The starting design is an antibody Fv set against a fimbrial biogenesis chaperone from Gammaproteobacteria, possibly a single domain of it. Every structure here is a computational prediction, and so is every conclusion about binding.

Target sequence: VKLFHRPAGLPGNARDAAAALVWTGAGNALQVTNPTAYHVTLSTLTLADGRKVEVDMIAPGQQVRYALPAGAPTPATGTFQWLDDSGTPRDQQATVSIP

Starting design: VH: EVQLQESGPSLVKPSQTLSLTCSVTGDSISRRTWSWIRKFPGNKLEYMGYIFQNGYIIYHPSLKSRISITRDTSKNQHYLQLSSVTTEDTATYYCANGYLDYWGEGTLVTVSA VL: DIVLTQSPATLSVTPGDSVSLSCRASQSVTDQLHWYQQKSHESPRLLIKYASESVSGIPSRFSGSGSGTDFTLSINSVETEDFGMYFCQQDRNIPDTFGGGTKLEIK

Structure prediction before any mutation:
Amino acid sequence: VKLFHRPAGLPGNARDAAAALVWTGAGNALQVTNPTAYHVTLSTLTLADGRKVEVDMIAPGQQVRYALPAGAPTPATGTFQWLDDSGTPRDQQATVSIP
Amino acid sequence: EVQLQESGPSLVKPSQTLSLTCSVTGDSISRRTWSWIRKFPGNKLEYMGYIFQNGYIIYHPSLKSRISITRDTSKNQHYLQLSSVTTEDTATYYCANGYLDYWGEGTLVTVSA
Amino acid sequence: DIVLTQSPATLSVTPGDSVSLSCRASQSVTDQLHWYQQKSHESPRLLIKYASESVSGIPSRFSGSGSGTDFTLSINSVETEDFGMYFCQQDRNIPDTFGGGTKLEIK
Repeated sequence: VKLFHRPAGLPGNARDAAAALVWTGAGNALQVTNPTAYHVTLSTLTLADGRKVEVDMIAPGQQVRYALPAGAPTPATGTFQWLDDSGTPRDQQATVSIP
Repeated sequence: EVQLQESGPSLVKPSQTLSLTCSVTGDSISRRTWSWIRKFPGNKLEYMGYIFQNGYIIYHPSLKSRISITRDTSKNQHYLQLSSVTTEDTATYYCANGYLDYWGEGTLVTVSA
Repeated sequence: DIVLTQSPATLSVTPGDSVSLSCRASQSVTDQLHWYQQKSHESPRLLIKYASESVSGIPSRFSGSGSGTDFTLSINSVETEDFGMYFCQQDRNIPDTFGGGTKLEIK
């Protein structure tokens, strides 16, 4: 098992792990990084320009790349839907960094 | 264009702390992930760790007990500290962005008595 | 950690030869495998991203293929400036890891 160093204020439970996801834009692709020790179950990311990406569970320490439709720069923000431990959909705003 | 430059001592004694600075020009460091990589004699590369734009930090597990990566957005710099060094820490140290398409020039650090 | 095994360790060729360099991952990295060149006294240079995507400014003689665990960097008609070290790197799982490298040298 790998041990990850966390700054103060990082989540210690699965509910807070969704807020800790890091979203990075690179050309026509979007990468999500889960730096936490928890699985995060995602379902849909909606970018500020209305584009949607279907996303899956992101394991601890995993970085997953998703292709975006060609032709538009990646917006700086989006909203993703995740499922809490009871299966309830929750929305979370994402800020998309540049690589 | 984004440019990176490492600075710090080229010689460090065993058991001391190695401290390096990466100065970034051409973009704000607050919007990117920043990385430290080292290259050992014999051409072996090791990803040491990185700091995400939201402040989360990931360290290579083998370094976890003695590495620190920090940043100062007002100076547009990020930093590496590696404590308790031995001769096995002799390497060329690079700073880079998270996708490894912008690299500094590298700085050779020798650990020797 | 995901281990990347590059082969061969050294490849001796004559300019004009076409070559393939191999990178094998210990578990699937999907297409999140990237290739770098490092010449003496230089920093690494990104050649191919995401297994097969071209990088602006890189000669078209460099190409990449593969997915999952088996990846290849191909250089059609090696030129004298191509000699040096070649590394693969994965960013699917933290920590990111590099292969041990392949040295491309003149025969």

Numbering is sequential along each chain; antibody residues are marked heavy or light. The light chain lies along the target's G61–R65 strand, with backbone hydrogen bonds from CDR-L3 and salt bridges from light D31 and E53 to target R65. The heavy chain covers the neighbouring surface, including target V22, P35 and the S97–P99 tail.

## Candidate 1

What does light R92H, in CDR-L3, do?

Predicted affinity decreases. The arginine packs against target V64 and makes a backbone hydrogen bond with Q63, whereas the histidine variant has no reliable pose. A short ring may not reproduce the fit of a long, flexible side chain.

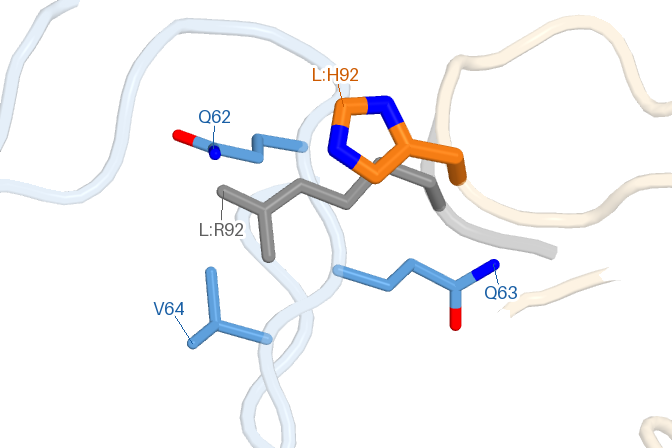
Light R92H near target Q62, Q63 and V64, with the old side chain gray, the new one orange and target residues blue. Throughout, dashed lines are the polar contacts of just the one model drawn; the text counts only contacts that most of the models share.

## Candidate 2

How does heavy F52H fare with light I94S and P95L?

The combination is predicted to be deleterious, and its placement is uncertain. Heavy F52 rests on target V22 and T33, and light I94 on G61 and Q63, so polar replacements plausibly weaken both patches. Light P95 has no steady contact but may shape CDR-L3.

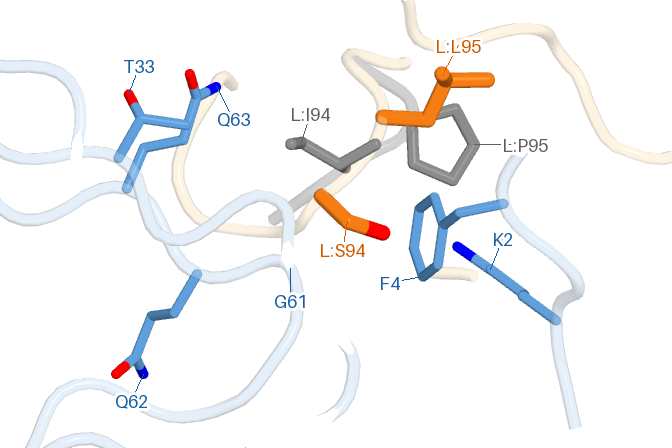
Light I94S and P95L overlaid on the parent's pose, near target G61, Q62 and Q63.

## Candidate 3

What follows from heavy Y50F, N97Y and Y99E?

Predicted affinity falls, with no dependable pose. Heavy Y50 and N97 only graze the target, but heavy Y99 lies against target T24, A26, Q31 and P99. Charged glutamate may suit that uncharged patch poorly, though no mutation is isolated.

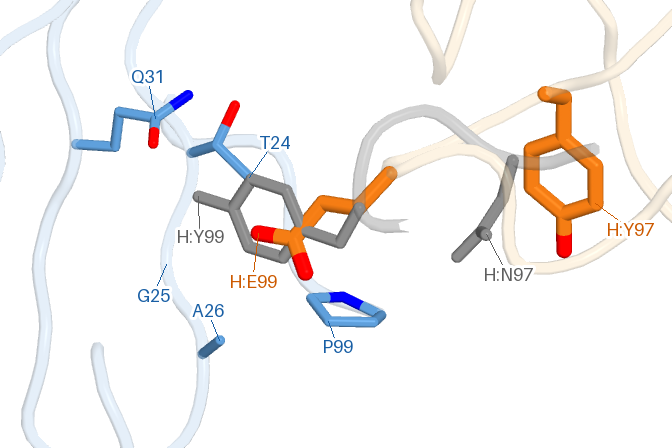
Heavy Y99E and N97Y near target T24, A26, Q31 and P99.

## Candidate 4

What is the effect of heavy Q53H, in CDR-H2?

It is predicted to be beneficial and joins the parent sequence. Glutamine hydrogen-bonds to target S97; in a shifted pose, histidine still packs there but bonds to T95. A ring that both packs and hydrogen-bonds seems suited to this hydroxyl-bearing strand.

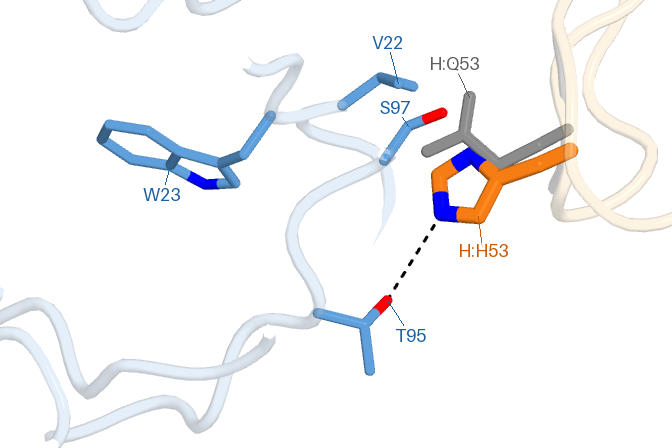
Heavy Q53H near target V22, T95 and S97.

## Candidate 5

What happens with heavy I58T plus light Y50F and E53F?

Predicted affinity decreases, and the model cannot place the antibody reliably. In the parent, heavy I58 touches target P35, while light Y50 packs against target R65 and light E53 pairs with its charge. Phenylalanine cannot form that salt bridge, one plausible cost.

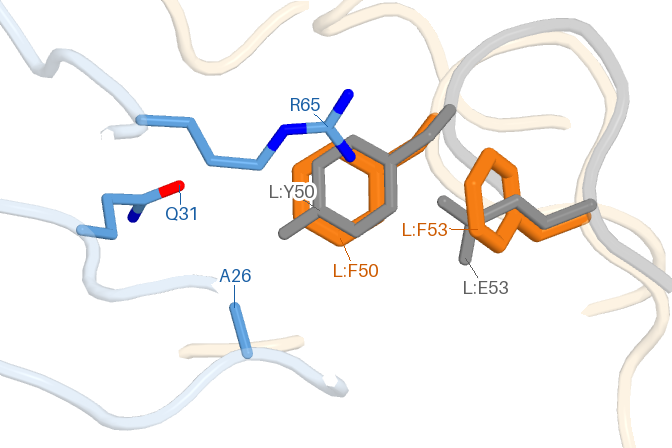
Light Y50F and E53F near target Q31 and R65.

## Candidate 6

How does light R92H behave now that the parent carries heavy H53?

It is predicted to be strongly deleterious, again without a trustworthy pose. Here the arginine's contact is a backbone bond to target Q63, which histidine could also make in principle. The side chain may therefore help position the loop.

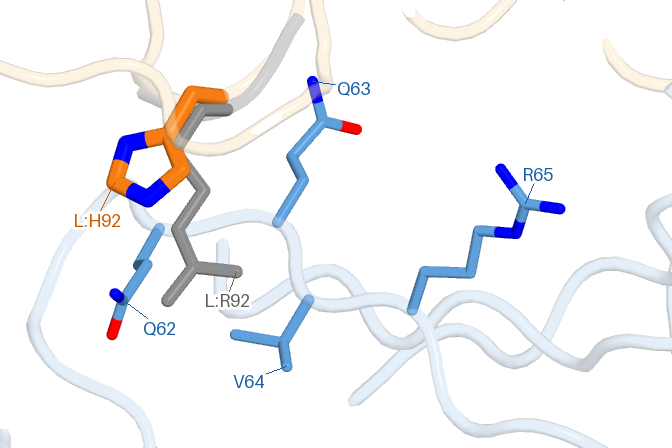
Light R92H near target Q62, Q63, V64 and R65.

## Candidate 7

What do light D31K and Q32T do in CDR-L1?

Predicted affinity drops sharply, and no clear binding mode emerges. Lysine puts a positive charge where aspartate paired with target R65. Threonine is probably too short to replace glutamine's hydrogen bonds to the backbone of target Q63 and R65.

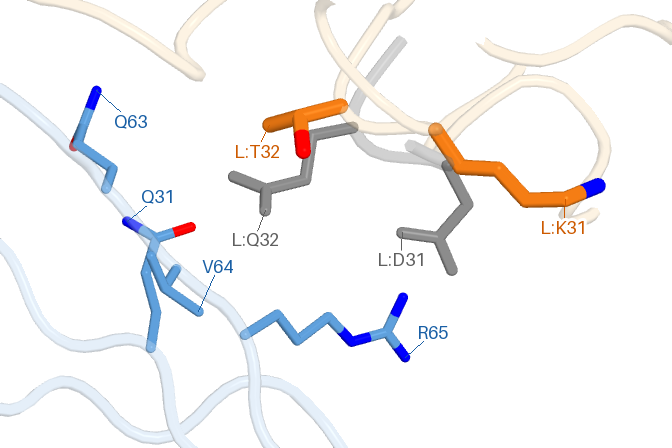
Light Q32T and D31K near target Q63, V64 and R65.

## Candidate 8

What comes of heavy F52H with light D91E and N93A?

This set is predicted to be strongly deleterious, leaving the pose unresolved. Light D91 bonds through its backbone to target Q63, while light N93 only brushes G61 and Q62. Heavy F52H, shared with candidate 2, may weaken packing on target V22 and T33, but is never tested alone.

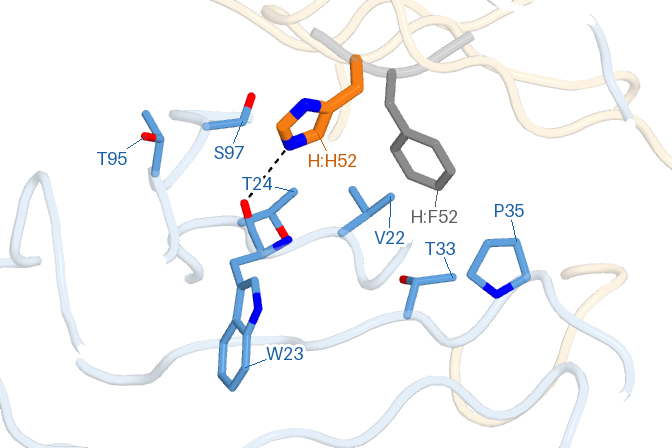
Heavy F52H near target V22, T33 and P35.

## Candidate 9

How do heavy Y99N and light Y50H compare with the parent?

Predicted affinity increases, and both are carried forward. Like the tyrosines before them, heavy N99 packs on target P99 and light H50 on target R65. The smaller side chains may permit the accompanying shift in pose, but these contacts alone do not explain the gain.

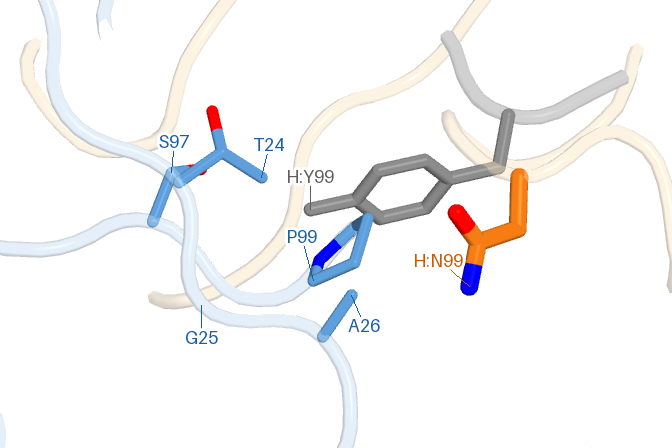
Heavy Y99N near target T24, A26 and P99.

## Candidate 10

What results from heavy Y50F and N99F?

Predicted affinity decreases greatly. Heavy F99 extends its packing from target P99 to T24, A26 and Q31. However, heavy position 50 loses its hydroxyl and its bond to target Q63, and heavy H53 loses its bonds to S97 and packing on V96. The added surface apparently cannot compensate.

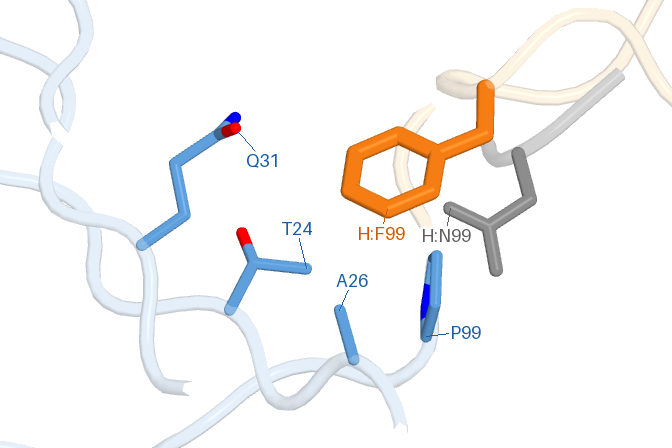
Heavy N99F near target T24, A26, Q31 and P99.

## Candidate 11

What does heavy G98S do in CDR-H3?

The mutation is predicted to be deleterious. Glycine grazes target P99, and serine adds only a faint touch on T24. Meanwhile heavy H53 loses its bonds to target S97, and heavy Y56 leaves V22, suggesting that even a small side chain here disturbs the fit.

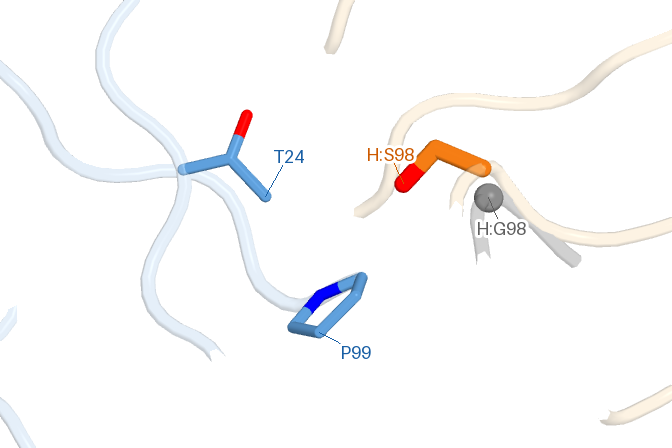
Heavy G98S near target T24 and P99.

## Candidate 12

How does heavy H53F fare alongside light R92K?

Predicted affinity falls steeply, with no convincing pose. Heavy H53 packs along target T95–S97 and hydrogen-bonds to T95 and S97, but phenylalanine's ring has no hydrogen-bonding nitrogens. Lysine keeps the charge of light R92, yet may support its backbone bond to target Q63 less well.

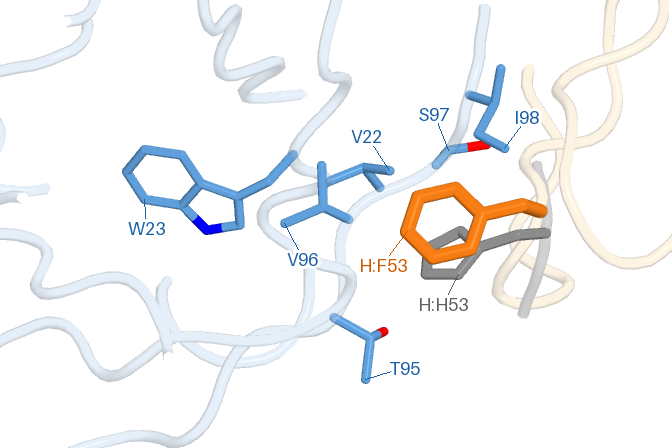
Heavy H53F overlaid on the parent's pose, near target T95, V96 and S97.

## Candidate 13

What is the effect of light D96Y, in CDR-L3?

Predicted affinity decreases. Tyrosine hydrogen-bonds to target Q63, as aspartate does, and light D91 gains a bond there. But the pose shifts, costing heavy R31 its packing on target I98 and heavy T33 its bonds to S97 and I98. These distant losses may outweigh the local gain.

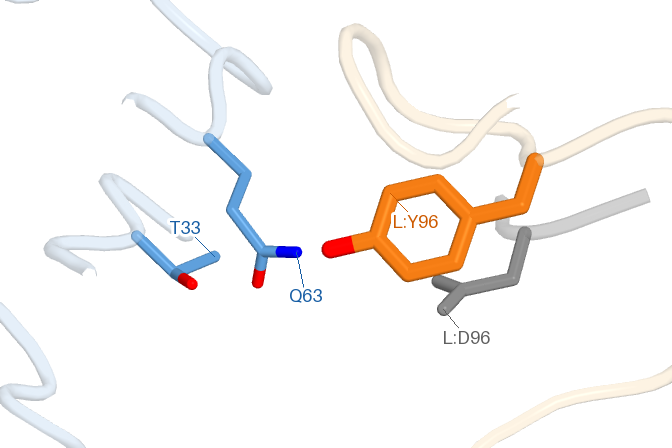
Light D96Y near target T33 and Q63.

## Candidate 14

What happens with light T30V, N93Y and D96W?

Together they are predicted to be beneficial and enter the parent sequence. Light Y93 packs on and hydrogen-bonds to target Q62, which asparagine only skimmed. Light W96 trades a bond to target Q63 for packing, while light D91 gains a bond to it. Light position 30 remains without steady contact.

As the pose shifts, heavy R32 reaches target P99 and heavy N54 bonds to A20, though heavy T33 and Y50 lose hydrogen bonds. Since candidate 13 also puts a ring at light 96, bulk there seems insufficient by itself.

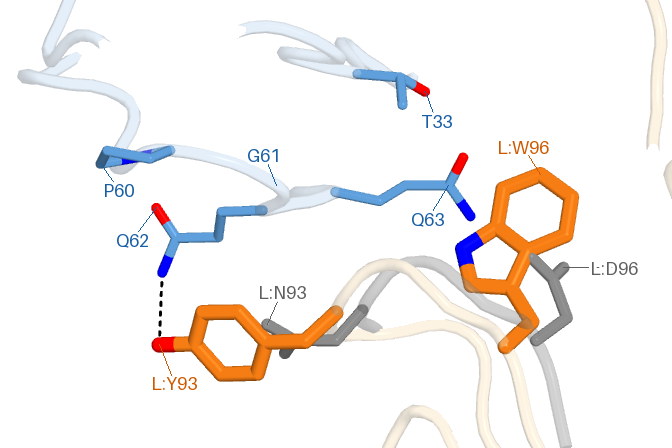
Light N93Y and D96W near target G61, Q62 and Q63.

## Candidate 15

What follows from heavy D27W and G55Y with light D31E?

Predicted affinity rises, and all three are kept. Heavy Y55 packs on target F4 and R6, where glycine offered nothing, a plausible source of the gain. Heavy W27 loses a faint contact with target I98, and light E31 gives up the salt bridge to R65.

In the shifted pose, heavy T33 regains its backbone bond to target I98 and heavy I57 meets P35, while heavy R32, F52 and H53 each shed some contact.

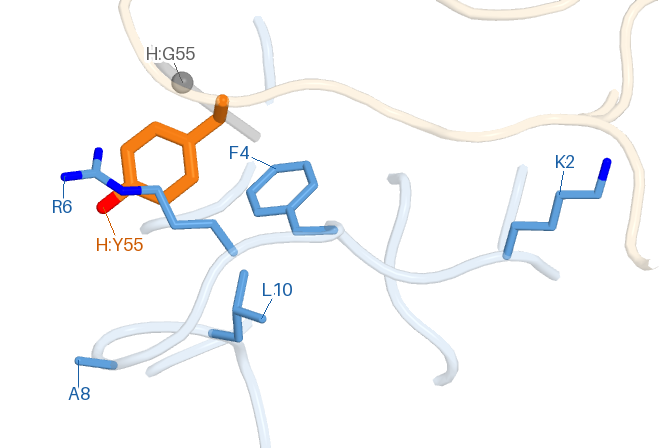
Heavy G55Y near target F4 and R6.

## Candidate 16

How do heavy T33D and N99F fare with light W96K?

They are predicted to be strongly deleterious. The pose moves, and heavy D33 bonds to target T24 instead of the I98 backbone. Heavy F99 adds packing on T24 and A26, but light K96 scarcely reaches Q63, and light D91 loses a bond there. Weaker anchoring at target I98 and Q63 may outweigh the new packing.

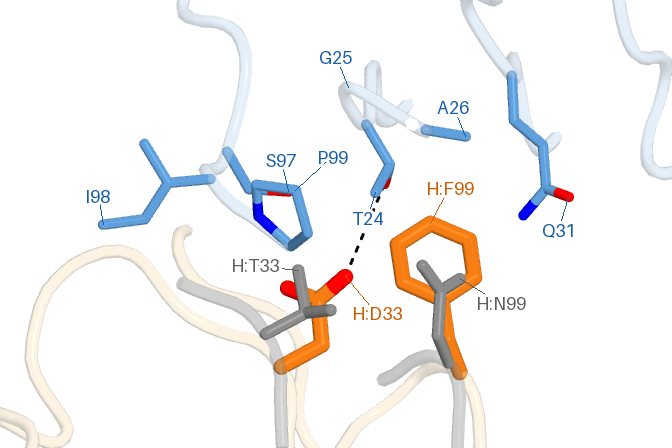
Heavy N99F and T33D near target T24, A26, I98 and P99.

## Candidate 17

What do heavy Y56F and light Y93D and I94F do?

Predicted affinity decreases substantially. Heavy Y56 packs on and hydrogen-bonds to target H5, whereas phenylalanine rests on V22. Light D93 loses tyrosine's hold on target Q62, and light F94 keeps G61 but loses P35. Any of these losses could contribute.

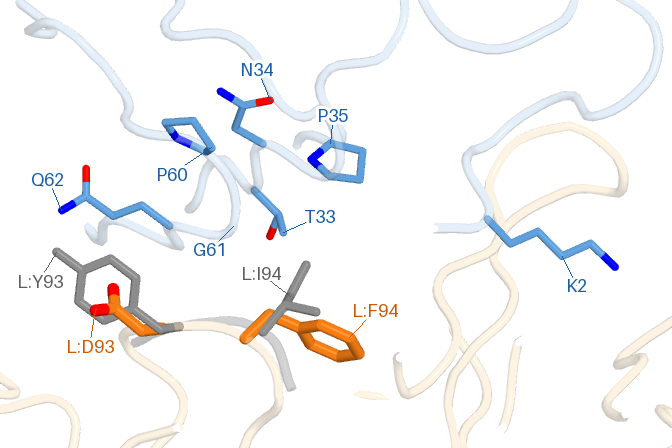
Light I94F and Y93D near target P35, G61 and Q62.

## What the target wants

Candidate 15 is the best design, with a confidently modelled interface and far higher predicted affinity than the start. It carries heavy D27W, Q53H, G55Y and Y99N, and light T30V, D31E, Y50H, N93Y and D96W.

Final design: VH: EVQLQESGPSLVKPSQTLSLTCSVTGWSISRRTWSWIRKFPGNKLEYMGYIFHNYYIIYHPSLKSRISITRDTSKNQHYLQLSSVTTEDTATYYCANGNLDYWGEGTLVTVSA VL: DIVLTQSPATLSVTPGDSVSLSCRASQSVVEQLHWYQQKSHESPRLLIKHASESVSGIPSRFSGSGSGTDFTLSINSVETEDFGMYFCQQDRYIPWTFGGGTKLEIK

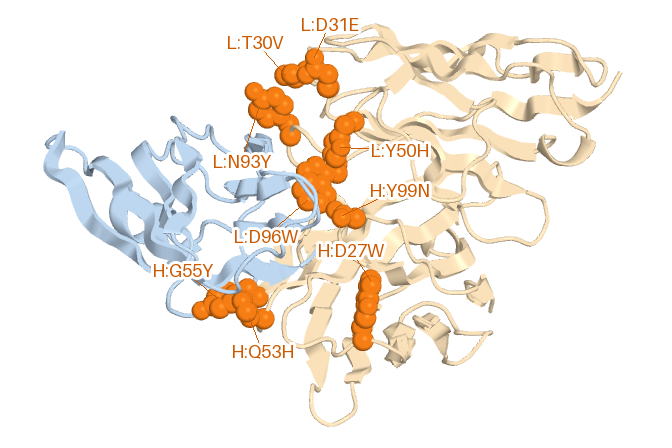
The final complex, with the target pale blue, the antibody pale orange and mutated side chains as orange spheres.

Along target G61–R65, the predictions favor backbone pairing through light D91, R92 and I94, with arginine retained at 92. They also favor a hydrogen-bonding aromatic at light 93 for Q62, tryptophan at light 96 and glutamine at light 32 for Q63, and light H50 with acidic E53 for R65.

On the heavy chain, they favor tyrosines at 55 and 56 against target F4–R6, phenylalanine at 52 on V22, and histidine at 53 beside T95. Heavy R31, R32 and T33 hold target I98, with compact G98 and N99 near target P99.

The predictions argue against light R92H, light D96Y and heavy G98S, each tested alone. Less directly, from grouped mutations, they disfavor heavy H52 or F99, positive charge facing target R65, and stripping polar groups from hydrogen-bonding rings. Extra local contact tends not to pay when anchors elsewhere are lost.